# Side-chain mutations in a minibinder against a PemK/MazF family toxin

The target was a type II toxin-antitoxin system PemK/MazF family toxin from Pirellulaceae.

Target sequence: MPIKFHPGVGQVLYCDFDAGGFQPPEMVKSRPVIVLSRSNKSDICTVVPLSGTVPNPVLPHHHKINPDSLPQRVADKGEWWVKGDMIATVGFFRLDRVKEGRNHHGKRQYSTKKVSKADLLAVKMCVIHALCMNDLTSGQQ

Starting binder sequence: NVYRAFRIVYGFALSNGNDKLLSELIRAAERLLRTGDDEEFLKDARKIMIKLFKADDEDDEDDQ

Backbone model:
């Protein structure tokens, strides 16, 4: 169920990156994302997706997120990397909360977790590096 | 890639509602069209993105 609230900077959500439909080869699936922009009045925000693929080589726009910054269900699936060039601006209709099971009354619970200040700063630096292409040998080139 | 840099900074400024920095980006893009200087535009986009991140940080500190 898409979010109907303005998410906080650093909040972890799921994002459906399907460009209006399913993309067949490897299936574009919901991915965990970190919110980077404060959205005030618009129903859009800027996010960076988390990748389960370890970069090789590791470049300045890459950062391994500390699992303690992530909701447990997300952290349990393995290592997560930010790749700063993957930043995207998306509508709220693509964003959904991370489920955290049910309480003792059977009500669905959702994570409100935000990444640590240190991880958030590192992610912002990844975006800056991606913008400037400071390394001519970047994996994006 | 100037196109990607423009779209990233534009999308952030738009989602954030920062009209001042959005205008600054448009002026940088106009300079790029006149000069063809890709590297100068990329430097401008980086500076604008840093300002966008700083503006959000200051708002967060004021926020409860």
């Amino acid at each position: 169920m898409p979010i109907k609230f303005h998410p906080g900077v650093g909040q972890v959500l799921y994002c459906d990156f399907d460009a209006g439909g399913f993309q067949p080869p490897e299936m574009v699936k919901s991915r965990p994302v970190i919110v980077l922009s404060r959205s005030n009045k618009s129903d859009i925000c800027t996010v960076v997706p988390l990748s389960g693929t370890v970069p090789n080589p590791v470049l300045p726009h890459h950062h391994k997120i500390n699992p303690d910054s992530l909701p447990q269900r997300v952290a349990d699936k393995g290592e997560w990397w930010v790749k700063g060039d993957m930043i995207a601006t998306v509508g709220f209709f693509r964003l959904d909360r991370v489920k955290e099971g049910r309480n003792h009354h059977g009500k669905r619970q959702y994570s409100t977790k935000k990444v640590s200040k240190a991880d958030l700063l590192a992610v912002k630096m990844c975006v800056i590096h991606a913008l400037c292409m400071n390394d001519l040998t970047s994996g994006q080139q | 890639n100037v196109y990607r840099a423009f779209r990233i900074v534009y999308g952030f400024a738009l989602s954030n509602g920062n009209d001042k920095l959005l205008s600054e980006l448009i002026r940088a893009a106009e300079r790029l069209l006149r000069t063809g200087d890709d590297e100068e535009f990329l430097k401008d986009a980086r500076k604008i993105m840093i300002k966008l991140f700083k503006a959000d940080d200051e708002d967060d500190e004021d926020d409860q």

All structures and outcomes described here were computed predictions, not measurements.

## 1. N16W and D56W

One would expect the N16W/D56W variant to bind far more weakly than the starting design, which remained the incumbent. The binder's Asn16 and Asp56 had both hydrogen-bonded to the backbone of target Arg38. Neither tryptophan did so: Trp16 only grazed target Arg38 and Asn40, while Trp56 lay against Ser37 and Arg38. This target loop seemed poorly suited to a pair of bulky rings.

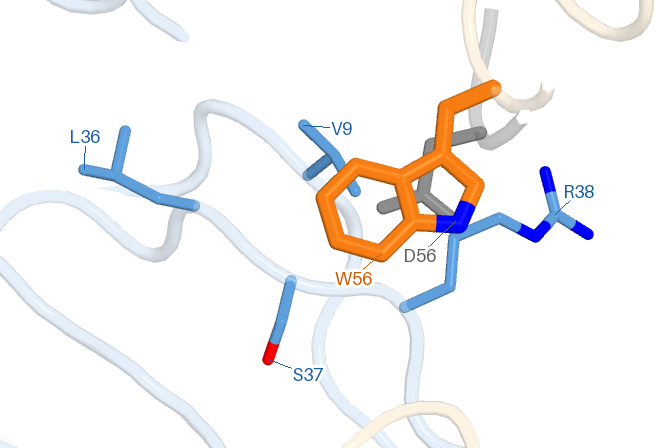
D56W beside target Leu36, Ser37 and Arg38, with the old side chain gray, the new one orange and target residues blue. Here and below, any dashes link polar atoms that lie close in one sampled model; the text follows the consensus of the predictions, so the two can differ.

## 2. N1S, K20E and R46V

Should N1S, K20E and R46V be made, the prediction ran, recognition would improve. This variant became the incumbent. At the binder's N terminus, Ser1 formed a backbone-to-backbone hydrogen bond with target Met133, where Asn1 had lacked a lasting partner. In helix 3, Val46 packed against target Leu131, whereas Arg46 had rested on Ile128 and Cys132. Position 20 stayed out of contact. Valine plausibly suited this nonpolar surface better than a charged arginine, although no mutation was tested alone.

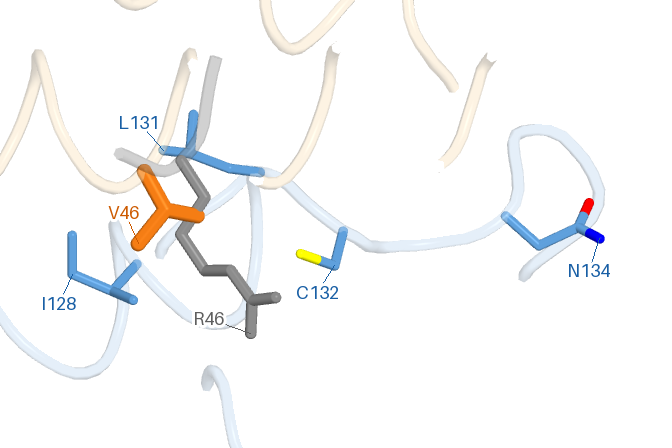
R46V beside target Ile128, Leu131 and Cys132.

## 3. S1N and A5Y

For S1N with A5Y, the predicted call was greatly reduced binding, and the incumbent stood. Restoring the binder's Asn1 removed the bond to target Met133. In helix 1, Ala5 had only brushed target Leu131; Tyr5 lay against Leu131 and Asn134 and hydrogen-bonded to the Ala130 backbone. The binder's Val9, however, lost its contact with target Leu131, suggesting that the ring made its contacts at a neighbor's expense.

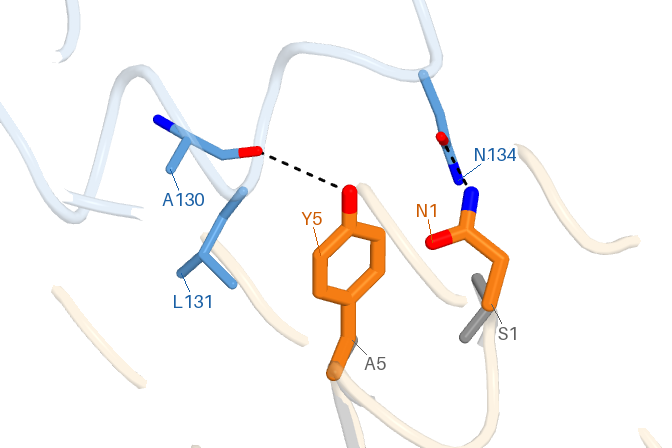
S1N and A5Y near target Ala130, Leu131 and Asn134, with the old binder laid onto the new pose.

## 4. S15Y and D59Y

Predicted affinity after S15Y and D59Y was much reduced, and neither was kept. The binder's Ser15, in helix 1, had hydrogen-bonded to target Ser37 and Thr46 while fitting against Ile44 and Cys45. Tyr15 lost both bonds and rested on target Ile44 and Thr89. Tyr59 made fuller contact with target Arg38 than Asp59 had. The likelier liability was Tyr15, whose ring holds the hydroxyl too far from the backbone to imitate serine.

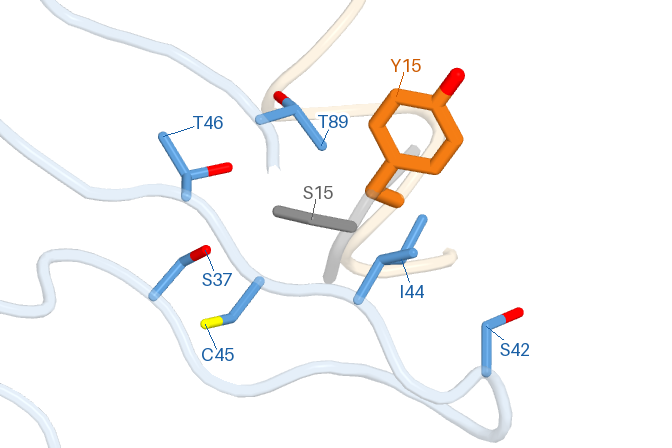
S15Y among target Ser37, Ile44, Cys45, Thr46 and Thr89.

## 5. D56S and D63N

Per the model, D56S with D63N probably enhanced recognition, and this variant became the incumbent. In the binder's helix 3, Ser56 kept the hydrogen bond to the target's Arg38 backbone and packed against Ser37 and Arg38. Asn63 gave up a salt bridge to target Arg38 but lay against that residue and hydrogen-bonded to Asn40. Between them, Asp60 gained contact with target Gly8 and a bond to the target's Val9 backbone. Removing two charges from this very acidic stretch may have helped it settle against the target.

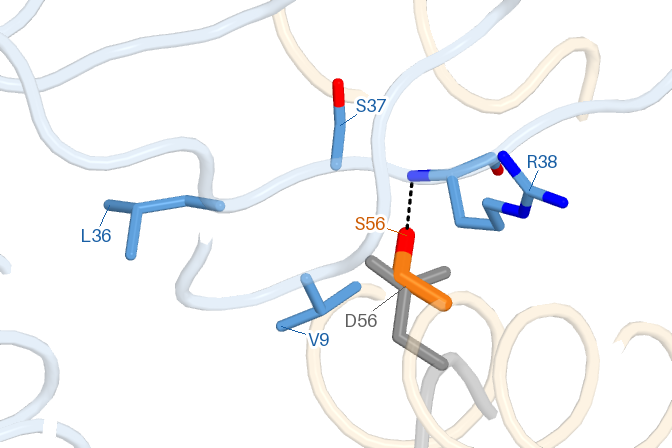
D56S beside target Val9, Leu36, Ser37 and Arg38.

## 6. Y3A and S56N

One would expect the Y3A/S56N variant to bind more weakly than the incumbent, and it was set aside. Binder position 3 made no lasting target contact with either side chain. Asn56 bonded to the backbone of target Leu36 as well as Arg38, but the binder's Asp60 lost its contacts with target Gly8 and Val9, and Arg4 its bond to target Ser138. The added local bond apparently did not repay losses elsewhere, though Y3A may also have mattered.

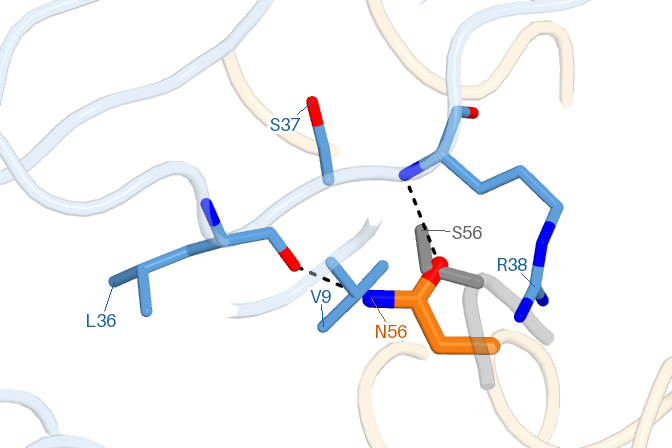
S56N beside target Val9, Leu36, Ser37 and Arg38.

## 7. A5Y, S56P and D57Y

Were A5Y, S56P and D57Y made, recognition was predicted to deteriorate sharply, so the incumbent remained. The binder's Tyr5 touched target Leu131, as Ala5 had. Pro56 lost the bond to target Arg38, Tyr57 lost the salt bridge to target Lys124, and the binder shifted on the target. Proline has neither a hydroxyl nor a backbone NH, and it may also have distorted helix 3.

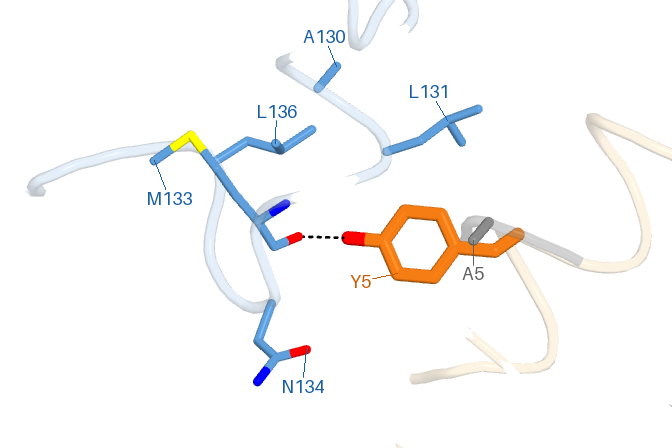
A5Y near target Ala130, Leu131, Met133 and Asn134.

## 8. N16L and I50L

The predicted call on N16L with I50L was essentially unchanged binding, and the incumbent was retained. The binder's Leu16 gave up the bond to target Arg38 but packed against Ser37 and bonded through its own backbone to Ser39. In helix 3, Leu50 met target Ile128 more fully than Ile50 had. The Asn16 hydrogen bond thus appeared replaceable, at least when other contacts were gained.

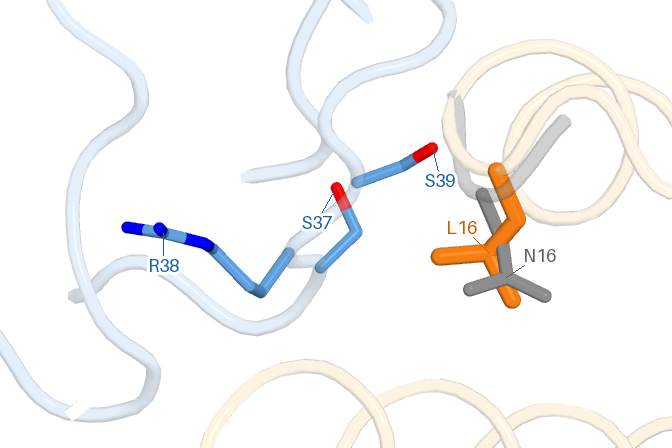
N16L beside target Ser37, Arg38 and Ser39.

## 9. I8L, G11A and D60N

Computed affinity after I8L, G11A and D60N was far lower, and none was carried forward. In the binder's helix 1, Leu8 kept the contacts of Ile8 with target Ile87 and Leu131, and Ala11 rested on target Thr89, which Gly11 had only skimmed. Asn60 preserved the packing and hydrogen bond of Asp60 but not its salt bridge to target Lys114. The binder's Arg4 also lost contacts. The missing charge, altered seating of helix 1, or both could explain why such conservative mutations cost so much.

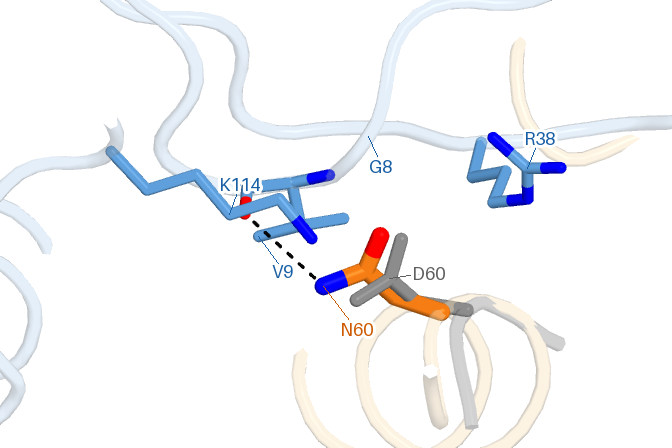
D60N among target Gly8, Val9, Arg38 and Lys114.

## 10. F12Q, F53Y and D57E

According to the model, F12Q, F53Y and D57E probably impaired recognition severely, leaving the incumbent in place. The binder's Phe12, in helix 1, had covered target Leu36, Ser37 and Thr46; Gln12 bonded to the Leu36 backbone but packed only against Thr46. In helix 3, Tyr53 lacked the contact of Phe53 with target Val127, while Glu57 preserved the salt bridge to target Lys124. Replacing the phenylalanines with more polar residues was the likely cost.

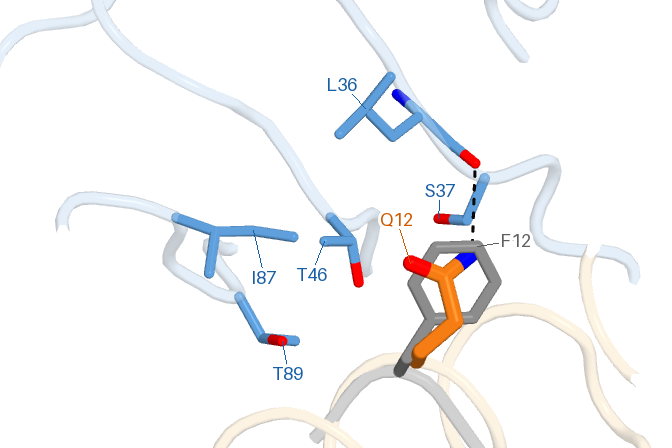
F12Q beside target Leu36, Ser37 and Thr46.

## 11. R4N and G11T

One would expect far weaker binding from the R4N/G11T variant than from the incumbent, which stood. The binder's Arg4, in helix 1, had hydrogen-bonded to target Ser138 and the backbones of Ala130 and Met133, and formed a salt bridge with Asp135. The shorter, neutral Asn4 held none of these, a plausible source of the loss. Thr11 made a backbone hydrogen bond to target Thr89, but the binder's Asn16 and Ser56 both lost their bonds to target Arg38.

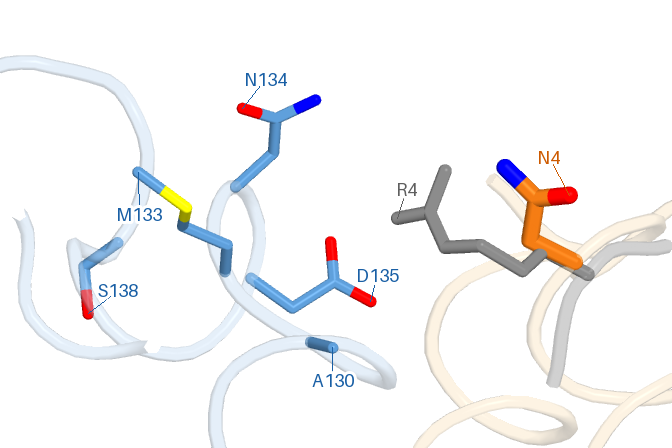
R4N near target Ala130, Met133, Asp135 and Ser138.

## 12. L14R, N18Q and S56N

Should L14R, N18Q and S56N be combined, modelled recognition would deteriorate greatly, and the variant was dropped. The binder's Arg14 lay against target Ile44, which Leu14 had scarcely reached, and loop position 18 remained out of contact. Asn56 bonded to the backbone of target Leu36 instead of Arg38, while the binder's Arg4 and Ala5 lost contacts. As in variant 6, asparagine at position 56 accompanied losses elsewhere, though its own share was unresolved.

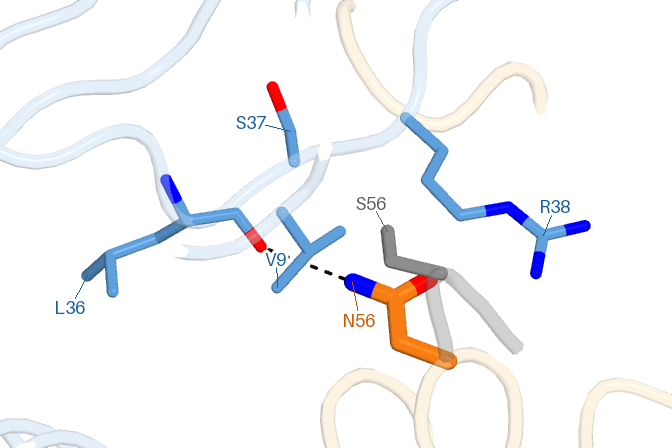
S56N with target Val9, Leu36, Ser37 and Arg38.

## 13. A5I and V9T

For A5I with V9T, the predicted call was much weaker binding, and neither was kept. The binder's Ala5 and Val9, a helical turn apart, had both packed against target Leu131. Ile5 met target Asn134 instead, Thr9 had no stable partner, and the binder's Ser1 and Arg4 lost hydrogen bonds. Extra bulk at one position and a hydroxyl replacing a methyl at the other presumably spoiled the nonpolar fit.

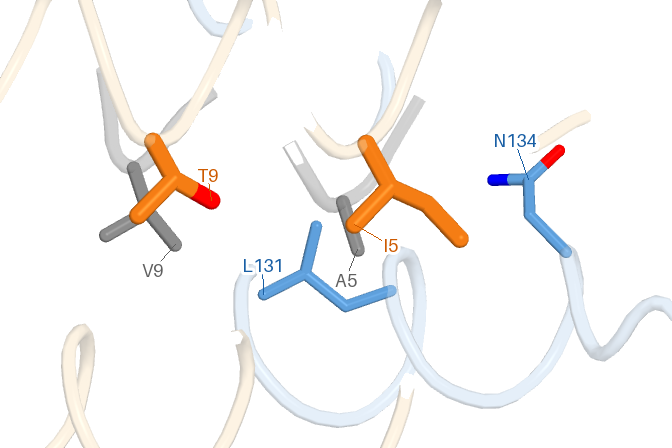
A5I and V9T near target Leu131 and Asn134.

## 14. R7Y, G11F and F12W

Predicted affinity after R7Y, G11F and F12W was greatly reduced, and the incumbent held. The binder's Arg7 had lightly touched target Ile87, and Gly11 target Thr46 and Thr89, next to the well-packed Phe12. The variant could not be placed reliably on the target, so its contacts offered no explanation. Crowding by three large rings on helix 1 remained a conjecture.

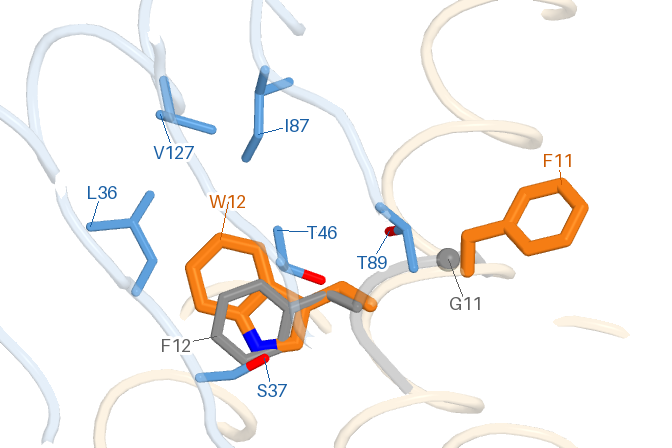
F12W and G11F with target Leu36, Thr46, Ile87 and Thr89.

## 15. A5G, N16F and S56A

Per the model, A5G, N16F and S56A probably impaired recognition greatly, and none was adopted. The binder's Gly5 hardly reached target Leu131, having lost the methyl group that packed there. Phe16 and Ala56, whose side chains cannot form ordinary hydrogen bonds, both lost the link to the target's Arg38 backbone and made only glancing contacts. Every mutated site loosened, so none could be singled out.

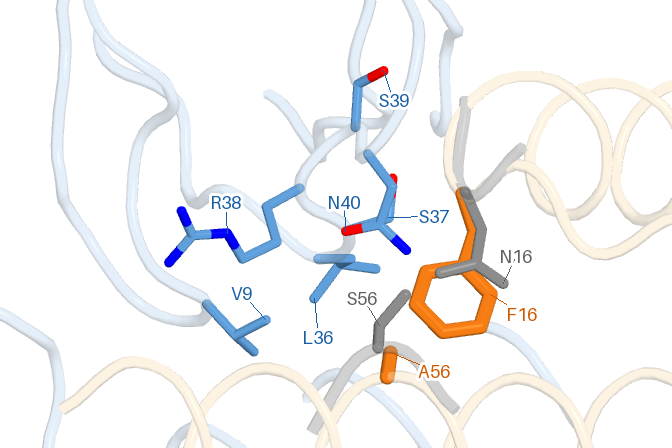
S56A and N16F along target Leu36 to Asn40.

## 16. F12N and I50L

One would expect the F12N/I50L variant to bind far more weakly than the incumbent, and it was discarded. The binder's Asn12 hydrogen-bonded to target Ser37 but lost the ring's packing against Leu36, Ser37 and Thr46. Leu50 again met target Ile128. Because I50L had been tolerated in variant 8, F12N was the likelier cause, suggesting that a polar bond could not substitute for broad aromatic contact here.

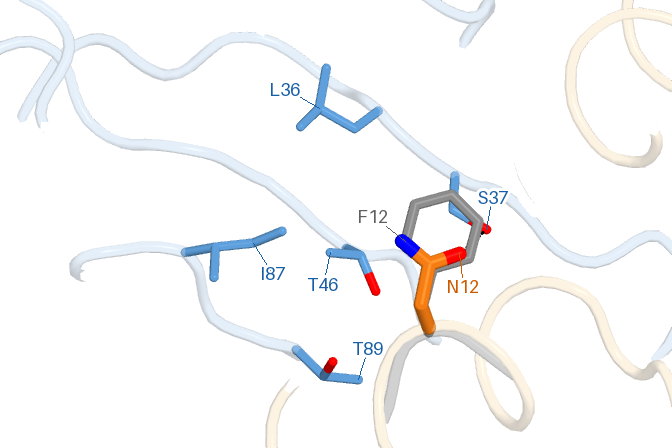
F12N beside target Leu36, Ser37 and Thr46.

## 17. R4F and L14N

Were R4F and L14N made, recognition was predicted to deteriorate steeply, and the incumbent stayed. The binder's Phe4 lay against target Asp85, Ala130 and Leu131 but made none of the hydrogen bonds or the salt bridge of Arg4. Asn14, like Leu14, only brushed target Ser42 and Ile44. Together with variant 11, this suggested that position 4 needed both reach and a charged, hydrogen-bonding tip.

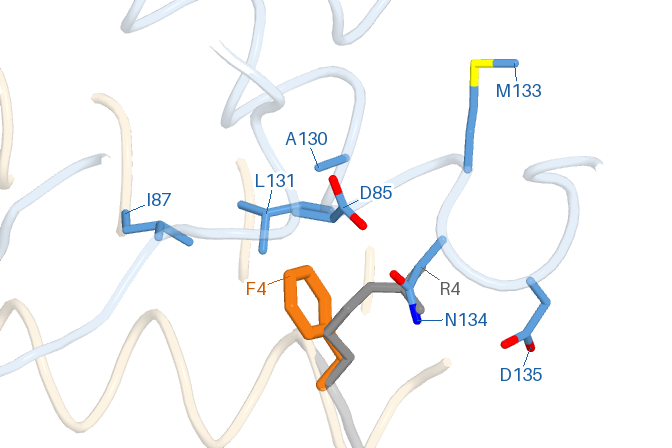
R4F among target Asp85, Ala130, Leu131 and Asp135.

## The final design and what the target favored

The best design was variant 5, which carried N1S, K20E, R46V, D56S and D63N. It was predicted to bind far better than the starting design, and its interface was modelled with confidence.

Final binder sequence: SVYRAFRIVYGFALSNGNDELLSELIRAAERLLRTGDDEEFLKDAVKIMIKLFKASDEDDEDNQ

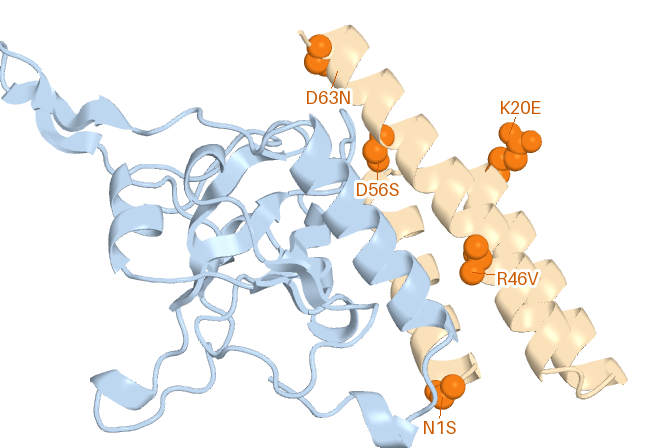
The final complex, with the target pale blue, the binder pale orange and side chains that differ from the start as orange spheres.

The predictions favored a closely fitted nonpolar center. The binder's Ala5, Ile8, Val9, Val46 and Met49 gathered around target Leu131, while Phe53 covered target Lys124, Val127 and Ile128, and Phe12 covered target Leu36, Ser37 and Thr46.

Around that center, they favored compact polar binder residues: Ser1 at target Met133, Ser15 at target Ser37 and Thr46, Ser56 at the target's Arg38 backbone and Asn63 at target Asn40. Charge appeared useful where the binder's Arg4, Asp57 and Asp60 met target Asp135, Lys124 and Lys114, respectively, but dispensable at binder positions 46, 56 and 63. Leucines at 16 and 50 were tolerated together.

The predictions disfavored variants with added bulk at binder positions 5, 11 or 15, polar side chains at 9 or 12, aromatic rings at 16, or replacements for Arg4 or Ser56. Since mutations always came in groups, each of these preferences remained an inference. A new contact often accompanied a poorer prediction when established contacts were lost along with it.